Biochemist: The target is 2,3-bisphosphoglycerate-dependent phosphoglycerate mutase from Microbacteriaceae. Its sequence is: MKTLVLVRHAKSAWADPTLADHDRPLNDRGRRDAPEMGRRLRERGTSPDTILSSTAVRARTTAEALATALAVDPAAVVLDERLYGSSPETILDIVAELDDGLSTALVVAHDPGLSDLAFRLSAEIEHMPTCAVAEFKFSARSWAELADADPVEIRFDTPR

The starting design is an 88-residue minibinder: QLPAAAKVDIDKENGEFADIEFGFELKKEVKDLIIADIDDNTIRVTLPADVKALENIEVVDDETGKPVKHDIKEEVKDGKLIIDIKIV

In silico complex, binder last:
Amino acid sequence: MKTLVLVRHAKSAWADPTLADHDRPLNDRGRRDAPEMGRRLRERGTSPDTILSSTAVRARTTAEALATALAVDPAAVVLDERLYGSSPETILDIVAELDDGLSTALVVAHDPGLSDLAFRLSAEIEHMPTCAVAEFKFSARSWAELADADPVEIRFDTPR
Amino acid sequence: QLPAAAKVDIDKENGEFADIEFGFELKKEVKDLIIADIDDNTIRVTLPADVKALENIEVVDDETGKPVKHDIKEEVKDGKLIIDIKIV
């Protein structure tokens, strides 16, 4: 059983026009939403073995809030620049690199790739709002199998 | 007919942009992306001029993913590609 949890980073700020897009921080709404969605994941019993995140400040900050809420060891939070602006295929390729001994991975990334991946896996989730959480359970034994697998369970939650 | 090259999310409740993401062929150029509010309902995206013009920009409500009425103006000036996205 492999569980893939997709999270779109929380809402970001636009206030500083001197910042590159990569460095835009969360806004106040995003700072509230990320811990709340982590709390809901914890209440459902979701226990990530690792959190993979884009290097973008907004993604990393979301991942840190989720790690805290889910009591994930900071050493198990892994930043990967390939997740910044990644396609569905790139996300799945990165997930396929995970140790098959891991059961649950959470990925914090960006649109349009993240919403497109959620739709590819579910055929129902057409859009992931900022800080949305999509959980996919697979009967697969290997992370490399997920690219061609159908999930056996899907859960979708949004901050609103 | 092509997939969206970029997706712009609007937080209609607060009248602010939620996110903008570009396809992979542009991820090197994303470091030079500047985004700023220029009035109540207009955001300006500034890119290096050697970035190909963005085709198939989707502008959607962040909460629902549904299309939002908008106007897009593009201009190349002083070595920059300037894109103004105005919510109507």

What is the site like?

Structural biologist: Mostly loops. The target has a basic pocket formed by Arg8, His9, Arg58 and His110, with Trp14 and the stretch from Tyr84 to Ser87 offering further surface. All structures and effects on binding here are computed, so they are plausible estimates rather than measurements.

Biochemist: Each round mutates the baseline, the best binder so far. Does Phe17Glu strengthen or weaken the complex?

Structural biologist: It is predicted to weaken it greatly. In the binder's second strand, Phe17 lies against target Trp14 and hydrogen-bonds to it through the backbone. The variant cannot be placed reliably, perhaps because a carboxylate is a poor partner for an indole face.

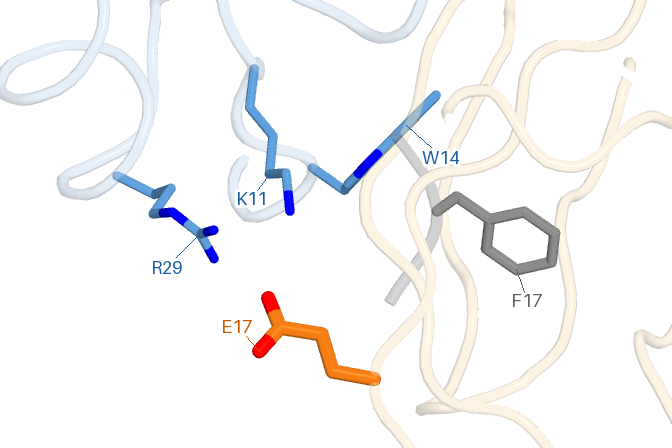
Phe17Glu laid onto the earlier pose, with the old side chain gray, the new one orange, and target Lys11, Trp14 and Arg29 blue. These views use one predicted model apiece and draw its polar contacts as dashes; the text counts only contacts that most of the models share.

Biochemist: Does Lys27Glu + Asp37Pro show enhanced affinity over the baseline?

Structural biologist: Yes, predicted affinity is enhanced, and both mutations carry forward. In the binder's first helix, Lys27 only grazes target Tyr84, whereas Glu27 rests against it. Binder loop residue Asp37 has no steady partner, but Pro37 meets target Trp14, a natural pairing of rings. Binder Glu21 also gains bonds to target Arg8 and Asp111, and binder Phe24 a backbone hydrogen bond to target Gly85. Either mutation could be responsible.

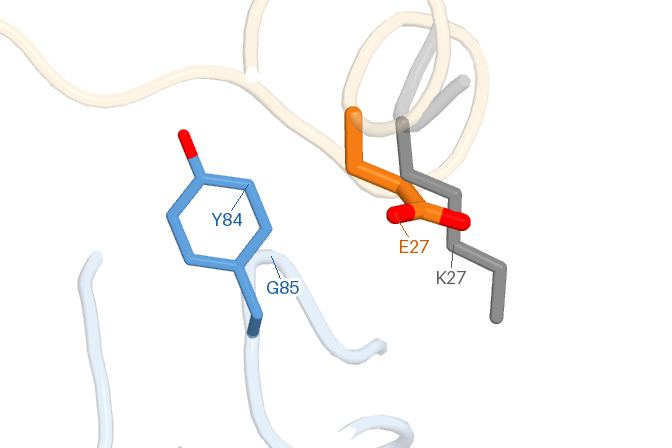
Lys27Glu with target Tyr84 and Gly85.

Biochemist: Does Ile34Gln hurt or help binding?

Structural biologist: Neither, by prediction, so isoleucine stays. In a binder loop, Ile34 touches target Pro17 and Thr18. Glutamine leaves the proline but stays on the threonine and hydrogen-bonds to its backbone, apparently an even trade.

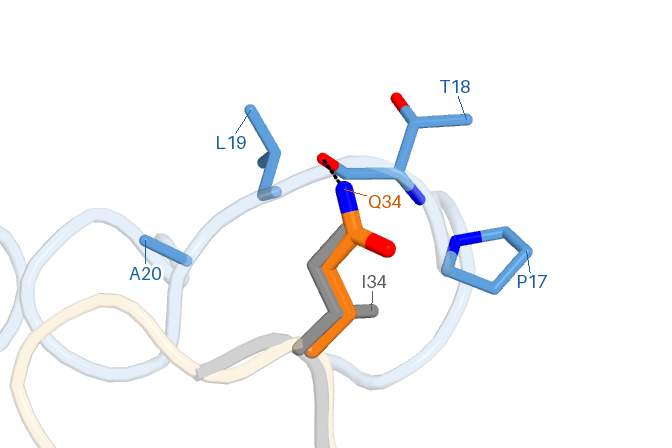
Ile34Gln with target Pro17, Thr18, Leu19 and Ala20.

Biochemist: Is the complex stronger or weaker with Ala18Phe + Leu33Val?

Structural biologist: Far weaker, as modelled. Ala18, in the binder's second strand, skims target Lys11, Ser12 and Trp14, while binder loop residue Leu33 pairs backbones with target Asp21. No dependable arrangement emerges for the variant. The ring may crowd the interface, or the branched valine may distort the loop.

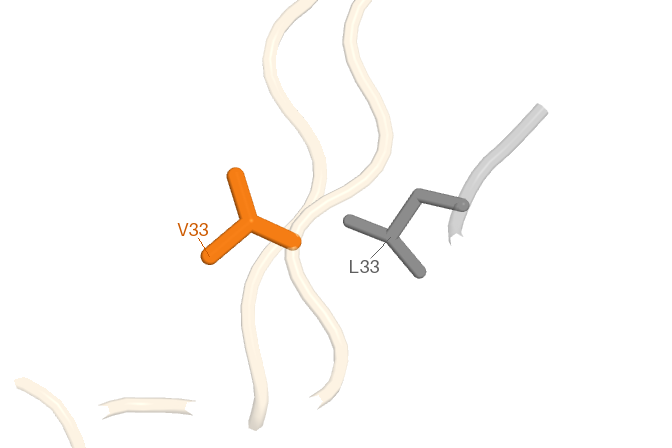
Leu33Val laid onto the earlier pose, with no target residue close enough to draw.

Biochemist: Does Asp11Trp enhance affinity?

Structural biologist: No, computed affinity is sharply diminished. Asp11, in the binder's first strand, forms a salt bridge with target Lys11. Tryptophan touches target Lys11 and Arg29 but cannot balance their charge. Binder Glu16 also loses its bridge to that lysine, and new bridges from binder Asp62 and Glu63 seem not to compensate.

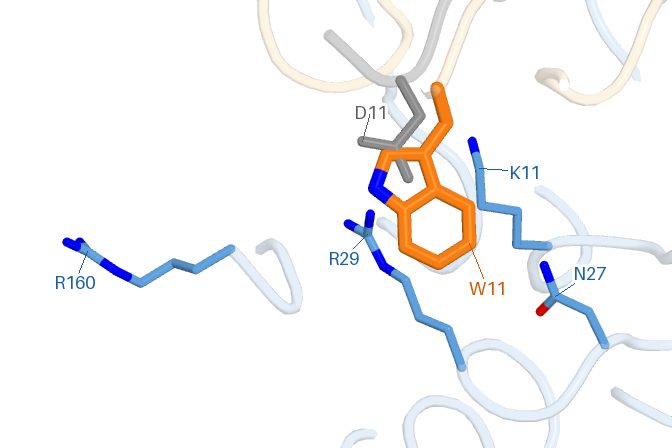
Asp11Trp with target Lys11, Asn27, Arg29 and Arg160.

Biochemist: Tell me whether Ile20Tyr + Phe22Asn hurts or helps.

Structural biologist: It hurts predicted binding. Both sit in the binder's second strand. Position 20 contacts target Trp14 before and after, and position 22 stays at the fringe of target Gly85, Asp111 and Pro112. Binder Glu21 loses its hydrogen bond to the backbone of target Asp111, so the strand may shift, though neither mutation can be singled out.

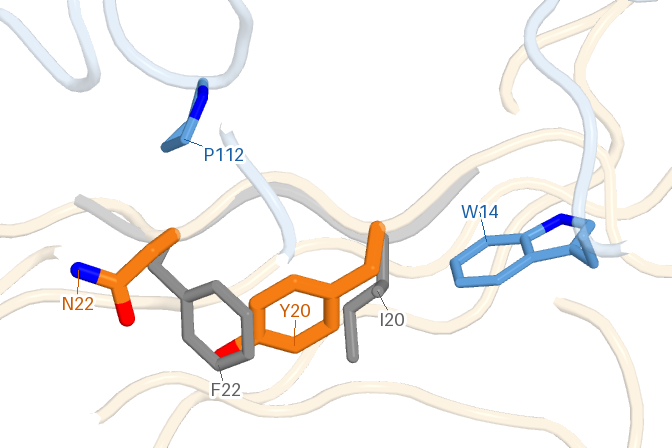
Ile20Tyr + Phe22Asn with target Trp14 and Pro112.

Biochemist: Does Phe24Glu strengthen or weaken the complex?

Structural biologist: It strengthens the modelled complex greatly and joins the baseline. In the binder's first helix, Phe24 leans on target Ser87 and pairs backbones with target Gly85. Glutamate keeps both contacts and adds hydrogen bonds to target Ser87, including its backbone, and Thr90. These donors can satisfy a carboxylate far better than a phenyl ring, which probably outweighs binder Asp62 losing its bridge to target Arg8.

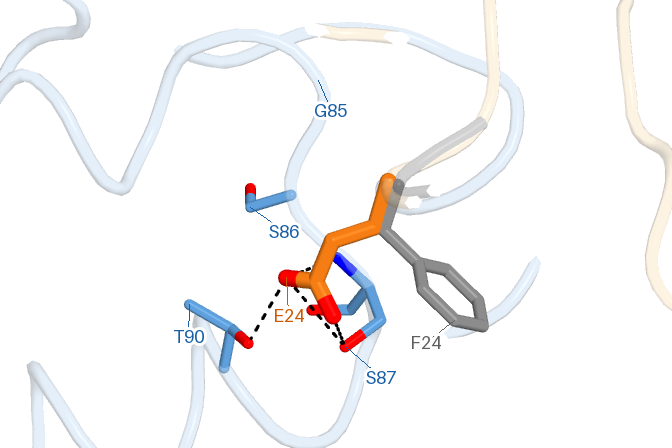
Phe24Glu with target Gly85, Ser86, Ser87 and Thr90.

Biochemist: Is affinity enhanced with Glu27Lys + Ile34Phe?

Structural biologist: No, it is predicted to diminish. The restored lysine stays on target Tyr84, hydrogen-bonds to it and bridges to target Asp21. Binder position 34 moves from target Pro17 and Thr18 to Thr18, Leu19 and Ala20. However, binder Glu21 loses bonds to target Arg8 and Asp111, and binder Lys31 its backbone bond to target His22. The local gains may cost a better fit elsewhere.

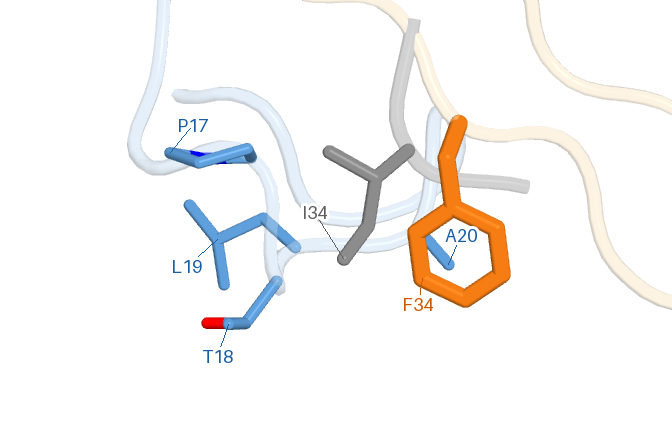
Ile34Phe with target Pro17, Thr18, Leu19 and Ala20.

Biochemist: Does Asp19Asn help or hurt?

Structural biologist: Neither, in the prediction, and the baseline stands. In the binder's second strand, Asp19's salt bridge with target Arg24 becomes a hydrogen bond. A neutral polar partner seems sufficient there.

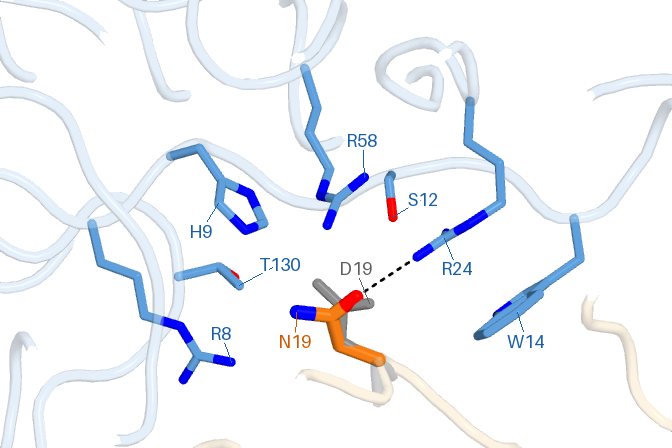
Asp19Asn with target residues including Arg8, His9, Arg24 and Arg58.

Biochemist: What does Glu21Gln + Gly23Asn do to the complex's strength?

Structural biologist: It is expected to weaken it severely. From the binder's second strand, Glu21 bridges target Arg8 and Arg58 and hydrogen-bonds to His9 and His110. Glutamine still touches target His110 and Asp111 but loses those bonds. Binder loop position 23 has only glancing contact either way. Losing charge in a basic pocket is a likely cause, although replacing a flexible glycine could contribute.

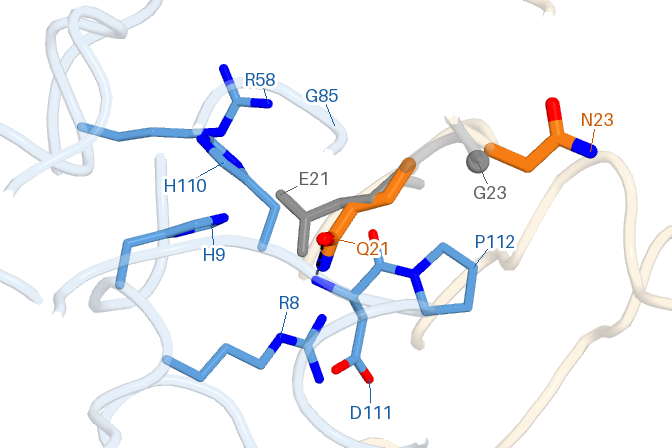
Glu21Gln + Gly23Asn with target residues including Arg8, His9, Arg58 and His110.

Biochemist: Does Lys31Phe + Pro37Ser improve on the baseline's affinity?

Structural biologist: No, modelled affinity falls steeply. Lys31, in the binder's first helix, lies along target His22 and Tyr84 and pairs backbones with the histidine, while phenylalanine merely brushes target Ala20. Serine swaps proline's packing on target Trp14 for a backbone hydrogen bond. The binder gains contacts at target Ser12 and loses others at Pro112, suggesting that it shifts position.

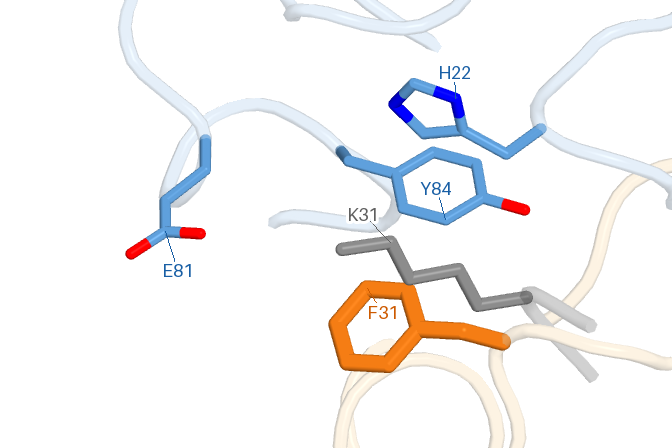
Lys31Phe with target His22, Glu81 and Tyr84.

Biochemist: Does Lys31Asn alone hurt or help?

Structural biologist: It hurts computed binding. Asparagine keeps target Tyr84 but loses both packing and backbone bonding with target His22. Since phenylalanine loses these too, lysine's long, flexible chain may fit this spot particularly well.

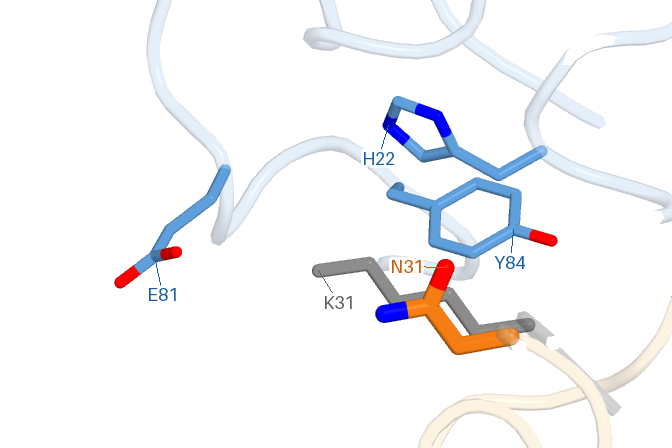
Lys31Asn with target His22, Glu81 and Tyr84.

Biochemist: Does Ala4Trp make the complex stronger or weaker?

Structural biologist: Neither, as predicted, so alanine remains. In a binder loop, Ala4 touches target Pro112, whereas tryptophan finds no lasting partner. Binder Asp62 regains contact with target Arg8 and Thr130, possibly offsetting a small loss.

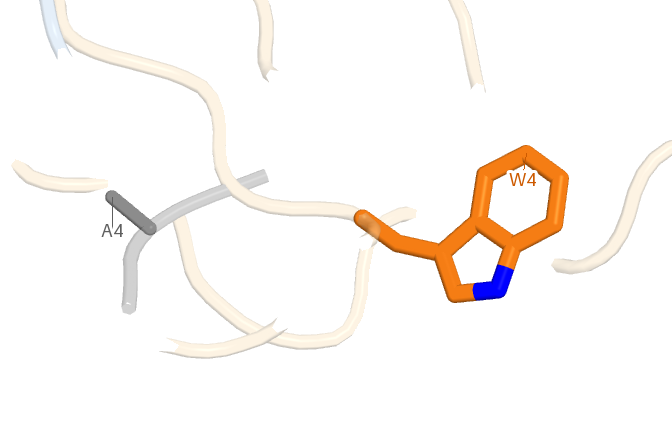
Ala4Trp with the old binder laid onto the new pose and no target residue close enough to draw.

Biochemist: Does Glu21Val + Asp32Ile show enhanced affinity?

Structural biologist: No, expected affinity is greatly diminished, and the variant has no trustworthy placement. Valine cannot supply binder Glu21's salt bridges or side-chain hydrogen bonds. Binder loop residue Asp32 hardly reaches target Ala20, so I suspect the valine more, but this pair cannot settle it.

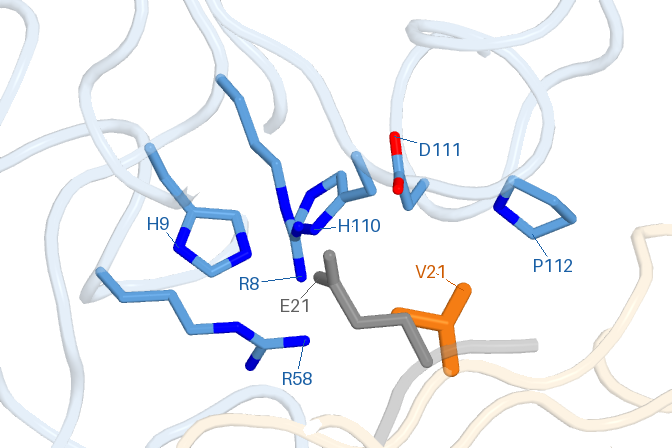
Glu21Val with target residues including Arg8, His9, Arg58 and His110.

Biochemist: Say whether Lys7Asn + Glu21Asn hurts or helps.

Structural biologist: It badly hurts predicted binding. Lys7, in the binder's first strand, bridges to target Asp111, rests on Pro112 and hydrogen-bonds to Ser115 and His127. Asparagine there scarcely meets the proline. Binder Asn21, shorter than glutamate and neutral, retains only packing against target Asp111. Both losses could matter.

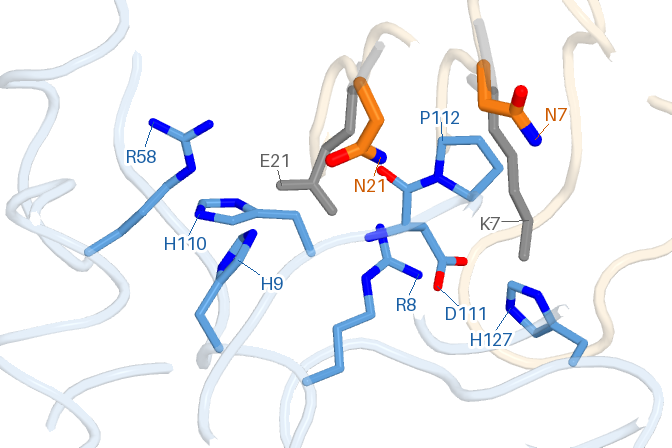
Lys7Asn + Glu21Asn with target residues including Arg8, Arg58, Asp111 and His127.

Biochemist: Which design is best overall?

Structural biologist: The one carrying Phe24Glu + Lys27Glu + Asp37Pro. It is predicted to bind far better than the start, with a confidently modelled interface. Its sequence is: QLPAAAKVDIDKENGEFADIEFGEELEKEVKDLIIAPIDDNTIRVTLPADVKALENIEVVDDETGKPVKHDIKEEVKDGKLIIDIKIV

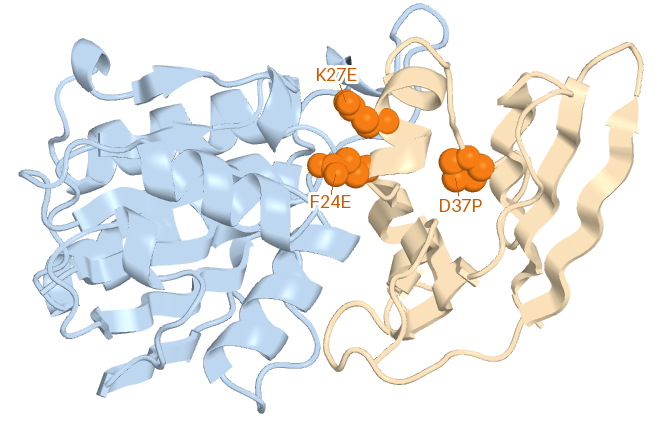
The final complex, with the target pale blue, the binder pale orange, and the side chains from Phe24Glu + Lys27Glu + Asp37Pro as orange spheres.

Biochemist: So what does this target want from a binder?

Structural biologist: The predictions favor well-placed carboxylates: binder Glu24 at target Ser87 and Thr90, binder Asp11 at target Lys11, and binder Glu21 in the basic pocket, with binder Lys7 pairing with target Asp111 nearby. The evidence for positions 7 and 21 comes only from paired mutations.

They also favor nonpolar cover for target Trp14, from binder Phe17, Ile20, Pro37 and Ile43. Binder Glu27 and Lys31 supply flexible chains against target Tyr84, and the backbones of binder Lys31 and Leu33 pair with target His22 and Asp21. Binder positions 4, 19 and 34 tolerate some change.

The predictions argue against neutralizing Glu21, putting an acid in place of Phe17, putting a bulky ring at binder position 11, or shortening Lys31. New contacts appear to be worth little when they disturb these anchors.